Designing a nanobody against a Pseudomonas DUF1652 domain-containing protein

Target, a DUF1652 domain-containing protein from Pseudomonas: MAGYGLSSLEIKALLERVFLPDLCRCISRDNDNMDLTLISAEDPSVYVRVPGISLRSLDSSRAIADLVAQVKGLLVARKEAVGLDLPRKMKK

Starting nanobody, numbered sequentially along its chain: EVQLAESGGGLVEPGGSLRLSCAASGRLSSDAFLGWGRQAPGKQRELVATITSDGNAVYVDSVKGRFTISRDNAKNTVYLQMNSLKPEDTAVYYCNAQYDSGRDGEKESWGQGTQVTVSS

The predicted pose of the binder on its target:
């Protein structure tokens, strides 16, 4: 079945697979917004939450790849902050 | 609201094993993450293991190779098999659920906890 965009369920399934072995949970807040939590495969206490992602903006493989790269970067920054015993926020 | 009931805690000698169980009741979405956290005296509660409905699991380094999380989706039950227990594993263990509550978005629920004590 093909539509004009991915459903929230289809986007959730794609993101959950793409982030493995890190665990991704995506929650649709309405027909265009979702919240994303990415949990580190190395330590479930190390995670990031990204609210307010527009589902309509995820209408291409490039858009999804850009989101994935951005969220992975946030998780790396979080791991570095915890490992250096720095404040949670990377920028003052 | 999801309610979580833990069982299986107790006193065990170092090197011993325990199996924790947690039954989830209420409306738990099929995509819920189930997990276990623990809180040692004087420390913050932290997740030690999380498992997806598809069986993908992650662990904190201190328990990898010793603890195994599993779930039975038909029973909405999550288990933590704890082997090779050490005194530093002594804590109250809490069941955790992260789930989509529909229109209210993501919810996180914790159980009341079960004490695990590893005698030194």
């Amino acid at each position: 079945m093909a539509g004009y965009g991915l459903s929230s369920l289809e986007i959730k399934a794609l993101l959950e697979r793409v982030f493995l072995p890190d665990l991704c949970r995506c929650i649709s807040r309405d027909n265009d917004n979702m919240d994303l939590t990415l949990i580190s495969a190395e330590d479930p206490s190390v995670y990031v939450r990204v609210p307010g992602i527009s589902l309509r903006s995820l209408d291409s493989s490039r858009a999804i790849a850009d989101l994935v790269a951005q969220v992975k970067g946030l998780l790396v920054a979080r791991k570095e902050a915890v490992g250096l015993d720095l404040p949670r926020k990377m920028k003052k | 609201e999801v309610q979580l009931a833990e069982s299986g805690g107790g006193l065990v000698e170092p090197g011993g094993s325990l199996r924790l169980s947690c039954a989830a009741s209420g409306r738990l979405s099929s995509d819920a993450f189930l997990g276990w956290g623990r809180q040692a005296p004087g420390k913050q509660r932290e997740l030690v293991a999380t498992i997806t409905s598809d069986g993908n699991a992650v662990y904190v380094d201190s328990v990898k190779g010793r603890f195994t999380i599993s779930r039975d989706n038909a029973k909405n039950t999550v288990y933590l098999q704890m082997n090779s227990l050490k005194p530093e594993d002594t804590a109250v263990y809490y069941c955790n659920a992260q789930y989509d509550s529909g229109r209210d978005g993501e919810k996180e629920s914790w159980g009341q906890g079960t004490q695990v004590t590893v005698s030194s």

All structures and binding effects here were computed rather than measured, so they may be mistaken.

Step 1. Tyr59→Lys/Gln98→Trp weakened predicted binding relative to the starting design. Tyr59 in CDR2 had grazed the target's Ala41–Pro44 loop, and Gln98 in CDR3 had grazed target Arg25, Ile39 and Arg49. The variant had no reliable pose. Tryptophan may have been too bulky, but the lysine could equally have been responsible.

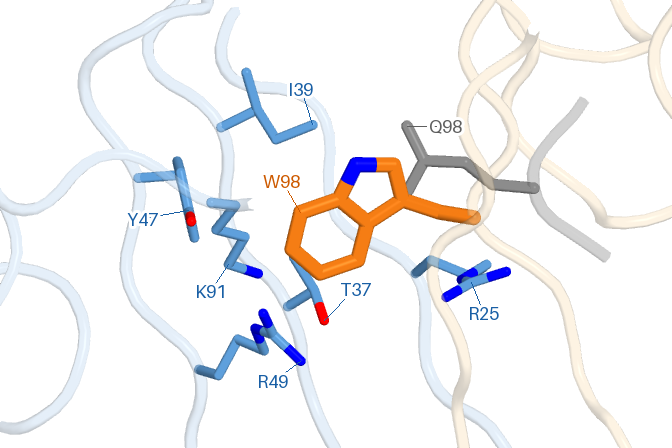
Gln98→Trp near target Arg25, Ile39 and Tyr47, with the old side chain gray, the new one orange and target residues blue. Each close-up shows one of several predicted models, with close polar atoms joined by dashes; some don't hold up in repeat predictions, and the text doesn't count them.

Step 2. Val58→Ile/Gly102→Ala also came out behind in the prediction. Val58 in CDR2 had rested against target Leu23, Ala41 and Pro44, while Gly102 in CDR3 had no consistent contact. Each mutation added only a methyl group, and without a dependable pose the cause remained unclear.

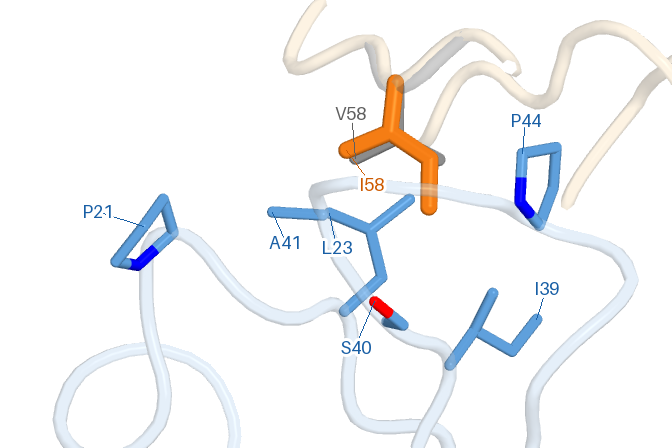
Val58→Ile, overlaid on the earlier pose, with target Leu23, Ala41 and Pro44.

Step 3. Ser29→Thr/Gly105→Arg gave a predicted loss. Ser29 in CDR1 had only brushed target Arg25, and Gly105 in CDR3 had made no lasting contact. The variant could not be placed with confidence. Replacing glycine restricts the backbone, which might have disturbed CDR3.

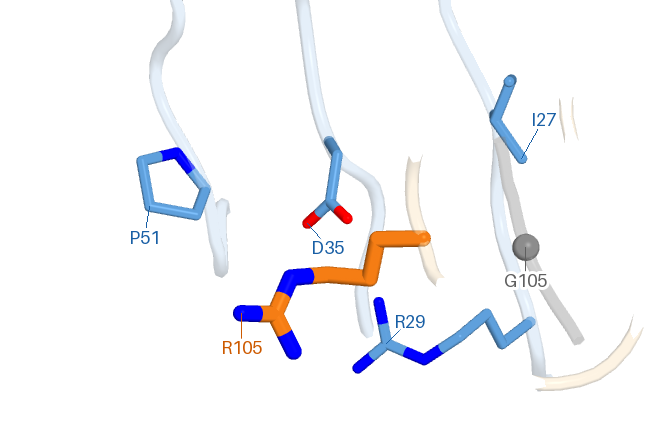
Gly105→Arg with target Ile27, Arg29 and Asp35.

Step 4. Phe33→Asp/Glu106→Gln was predicted to bind more weakly. Phe33 in CDR1 had packed against target Leu23, Arg25 and Ile39, whereas Glu106 in CDR3 had lightly touched target Arg25, Ile27, Thr37 and Arg49. No clear pose emerged. Putting a charge on a largely hydrophobic patch was a plausible cost, as was removing an acid near the arginines.

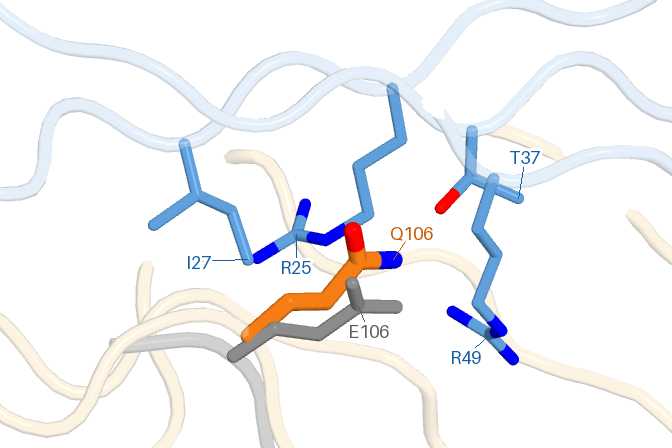
Glu106→Gln, overlaid on the earlier pose, with target Arg25, Ile27, Thr37 and Arg49.

Step 5. With Val58→Gly/Glu106→Asp, predicted binding was weaker and the pose uncertain. Glycine removed the side chain that had covered target Leu23, Ala41 and Pro44, while aspartate kept the charge at 106 on a shorter arm. Lost hydrophobic packing seemed the likelier cause.

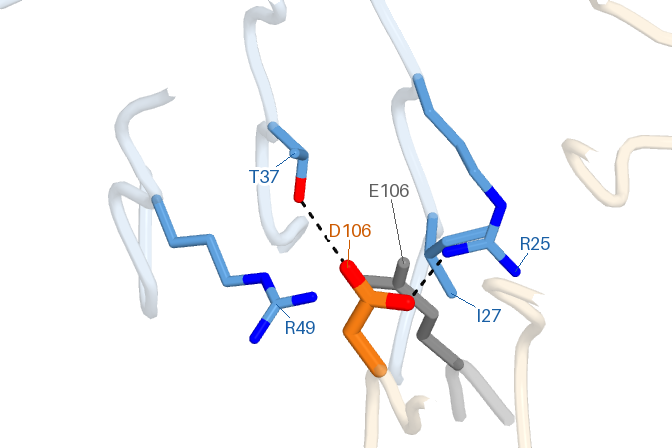
Glu106→Asp with target Arg25, Ile27, Thr37 and Arg49.

Step 6. Ser29→Leu/Thr52→Ile fell behind in the prediction, leaving the starting sequence as the best design so far. Thr52 in CDR2 had lain against target Leu23, and Ser29 had skimmed target Arg25. Isoleucine might be expected to suit a leucine neighbor, but no trustworthy pose was available to explain the loss.

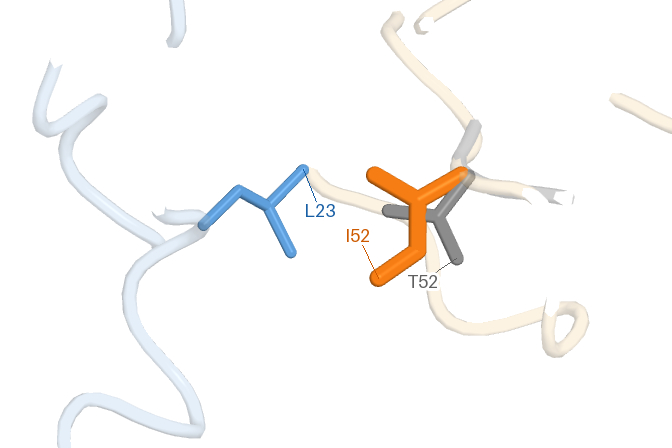
Thr52→Ile, overlaid on the earlier pose, beside target Leu23.

Step 7. Gln98→Met/Glu106→Asp produced a predicted gain and became the best design so far. Where Gln98 had made only glancing contact, Met98 packed against target Arg25, Thr37, Ile39 and Tyr47, a strand surface suited to a flexible, nonpolar side chain. Unlike the loosely engaged glutamate, Asp106 formed salt bridges with target Arg25 and Arg49, leaned on target Ile27, and made backbone hydrogen bonds to target Asp35 and Arg49. The binder's framework residues Leu47 and Val60 also gained packing, on target Tyr47 and Pro44 respectively. Either mutation could have contributed, although step 5 showed that Asp106 did not guarantee a gain.

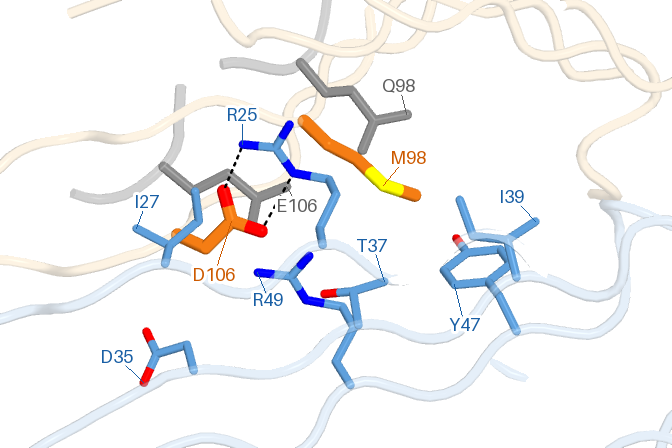
Gln98→Met/Glu106→Asp with target Arg25, Thr37, Ile39, Tyr47 and Arg49.

Step 8. Ala32→Lys/Asp106→Ile made predicted binding much weaker. Ala32 in CDR1 had just reached target Arg25, so lysine probably brought like charges together. Isoleucine, meanwhile, could not replace the salt bridges from Asp106 to target Arg25 and Arg49. Both explanations were inferences, since the variant lacked a reliable pose.

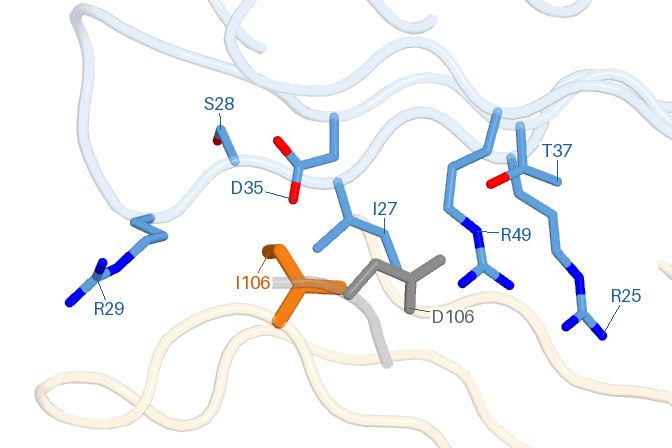
Asp106→Ile with target Arg25, Ile27, Thr37 and Arg49.

Step 9. Asp31→Arg/Asp100→Leu came out far behind in the prediction, with no settled pose. Asp31 in CDR1, originally salt-bridged to target Arg25, by now made a backbone hydrogen bond to it. Asp100 in CDR3 had packed against target Ile27. Losing both acids and adding an arginine may have made the binder too positive for this surface.

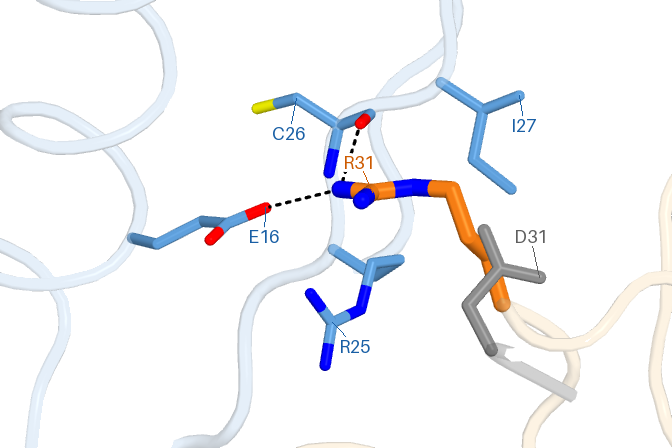
Asp31→Arg with target Glu16, Arg25 and Ile27.

Step 10. Val58→Ile/Ser101→Gly was predicted to bind much more tightly, and both mutations were carried forward. Ile58 kept valine's packing on target Ala41 and Pro44 but not on Leu23. Position 101 in CDR3 had no stable contact before or after. Elsewhere, the binder's framework Gln44 gained packing and a backbone hydrogen bond with target Asp85. The local contacts did not explain so large a gain, though glycine may have let CDR3 settle more easily. Ile58 had been part of a predicted loss in step 2, so its context evidently mattered.

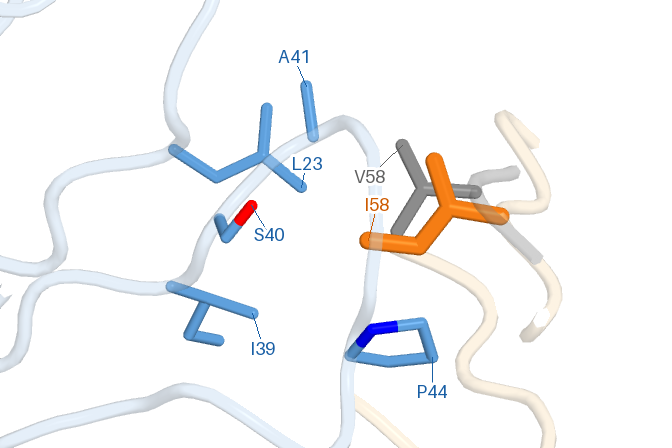
Val58→Ile with target Leu23, Ala41 and Pro44.

Step 11. Gly102→Tyr/Glu108→Gln brought a large predicted loss. Glu108 in CDR3 had hydrogen-bonded to and packed against target Tyr47, whereas Gln108 merely brushed target Ile39 and Pro44. A carboxylate may be the better acceptor for that tyrosine's hydroxyl. Tyr102, like the glycine before it, only grazed target Arg29. The binder's Gln44 also lost its contacts with target Asp85 and Pro87, although the binder's Asp31 regained its salt bridge to target Arg25.

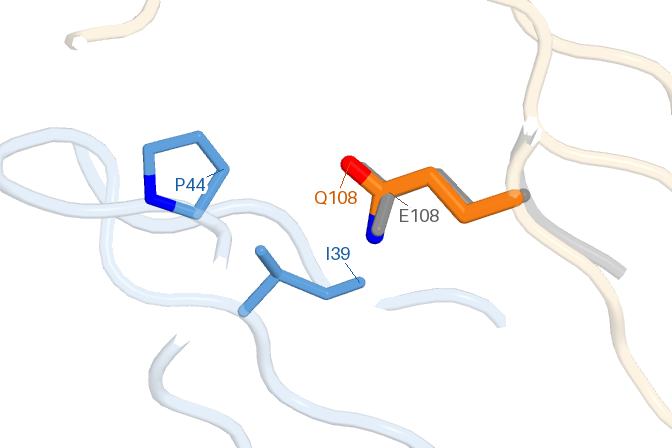
Glu108→Gln, with the old binder overlaid on the new pose, near target Ile39 and Pro44.

Step 12. Asn56→Arg/Asp100→Asn strengthened predicted binding, giving a new best design so far. Asn56 in CDR2 had made no consistent contact, but the longer arginine hydrogen-bonded to the backbone of target Pro21 and lay against target Leu23. The binder's Thr52 regained packing on that leucine too. Asn100 rested on target Ile27 just as aspartate had, suggesting that this contact needed no charge. The new contacts pointed to Arg56, though it was not tested alone.

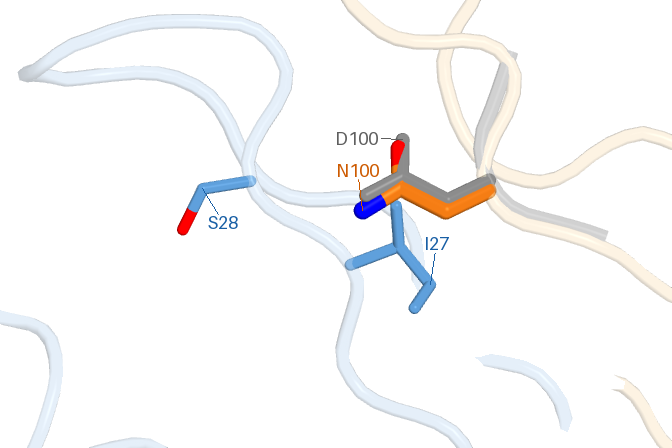
Asp100→Asn with target Ile27 and Ser28.

Step 13. For Asp31→Phe/Tyr59→Val, predicted binding was far weaker. Asp31 had made its backbone hydrogen bond to target Arg25, and Tyr59 had skimmed the target's Glu42–Pro44 stretch. No dependable pose was found. As in step 9, the acid beside target Arg25 may have been missed, but valine could also have unsettled CDR2.

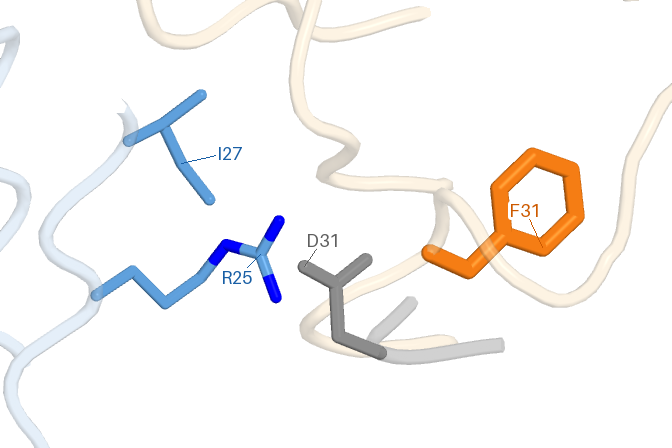
Asp31→Phe, overlaid on the earlier pose, with target Arg25 and Ile27.

Step 14. Asp106→Glu/Lys107→Tyr finished well behind in the prediction. Glu106 kept the salt bridge to target Arg25, the packing on Ile27 and the backbone hydrogen bonds. However, it lost the salt bridge to target Arg49 and a hydrogen bond that Asp106 had by then formed with target Thr37. Tyr107 packed against target Lys92, whereas Lys107 had grazed target Arg49. Glutamate's extra methylene probably misplaced the carboxylate, suggesting that length mattered as well as charge.

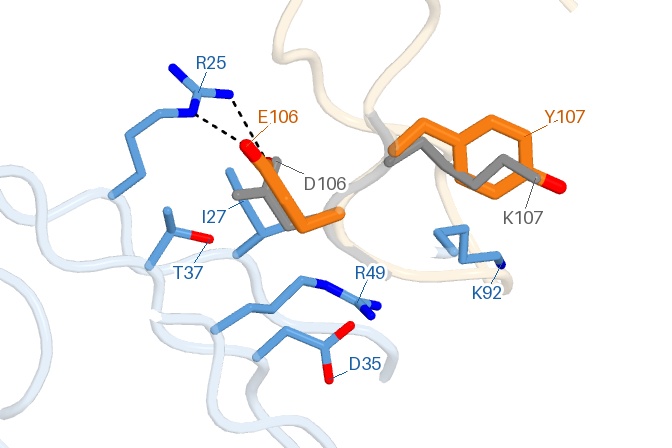
Asp106→Glu/Lys107→Tyr with target Arg25, Thr37, Arg49 and Lys92.

Step 15. Ile58→Val/Asp106→Gln was predicted to bind much more weakly. Val58 covered the same target residues that Ile58 now did: Leu23, Ala41 and Pro44. Gln106 hydrogen-bonded to target Arg25 and Thr37 and stayed against Ile27, but gave up the salt bridges and backbone hydrogen bonds. The binder's Thr50, Met98 and Glu108 also lost some packing, and a restored salt bridge from its Asp31 to target Arg25 did not compensate. Neutralizing position 106 was the more apparent cause.

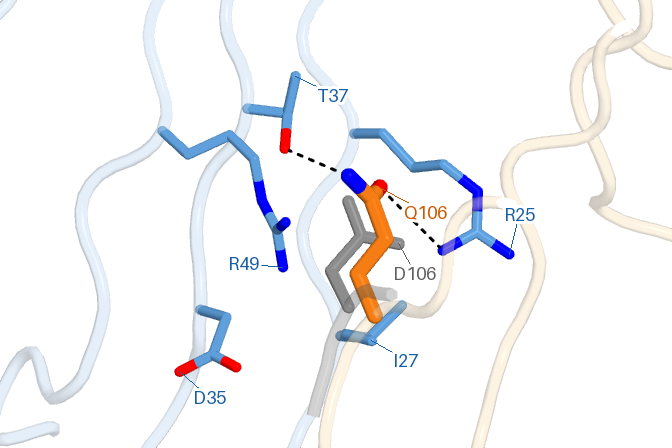
Asp106→Gln with target Arg25, Ile27, Thr37 and Arg49.

Step 16. Thr52→Val/Asp106→Ile led to a steep predicted loss and an unresolved pose. Valine kept the shape of Thr52, which had packed against target Leu23, but lacked its hydroxyl. Isoleucine removed the carboxylate that had engaged target Arg25, Thr37 and Arg49. The similar result in step 8, with a different accompanying mutation, pointed to position 106.

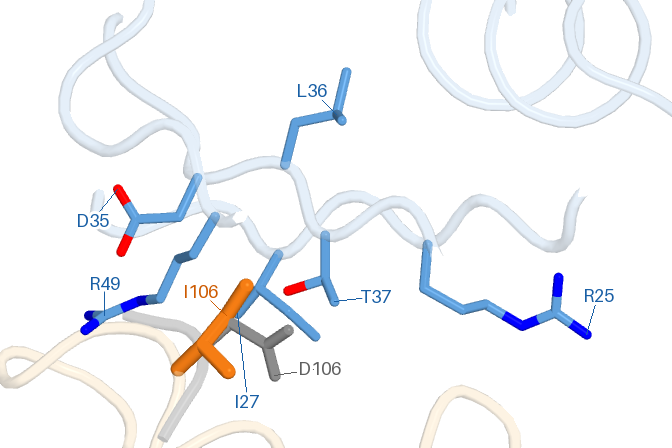
Asp106→Ile with target Arg25, Asp35, Thr37 and Arg49.

The design from step 12 was the best overall, with a confidently modelled interface and much stronger predicted binding than the start. It carried Asn56→Arg/Val58→Ile/Gln98→Met/Asp100→Asn/Ser101→Gly/Glu106→Asp.

Final nanobody: EVQLAESGGGLVEPGGSLRLSCAASGRLSSDAFLGWGRQAPGKQRELVATITSDGRAIYVDSVKGRFTISRDNAKNTVYLQMNSLKPEDTAVYYCNAMYNGGRDGDKESWGQGTQVTVSS

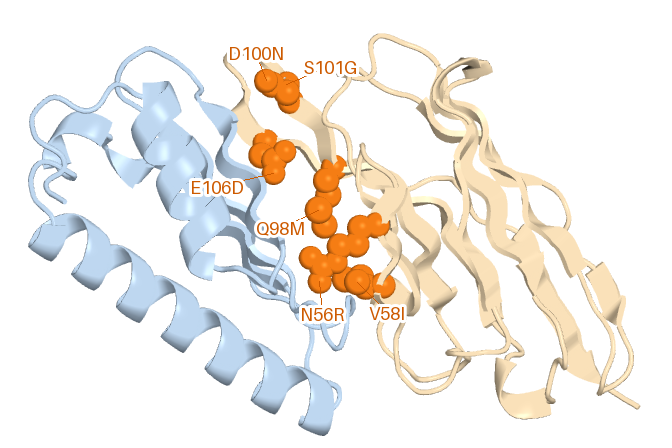
The final complex, with the target pale blue, the binder pale orange and side chains that differ from the start as orange spheres.

Against this target, the predictions favor a short acid at binder position 106, placed between target Arg25 and Arg49. They favor nonpolar packing around it: flexible Met98 on target Ile39 and Tyr47, aromatic Phe33 on target Leu23 and Ile39, and branched Ile58 on the target's Leu23, Ala41 and Pro44 patch. At the edges, they favor a long hydrogen-bond donor at 56 reaching target Pro21, an acid at 108 for target Tyr47, and keeping Asp31 and Thr52. Neutral Asn100 sufficed against target Ile27, and glycine at 101 accompanied the large predicted gain in step 10.

The predictions argue against lengthening or neutralizing Asp106, placing positive residues at binder positions 31 or 32, stripping the hydrophobic side chains from 33 or 58, and replacing the glycines at 102 or 105. Because mutations always came in pairs, these preferences are inferences, best supported at position 106.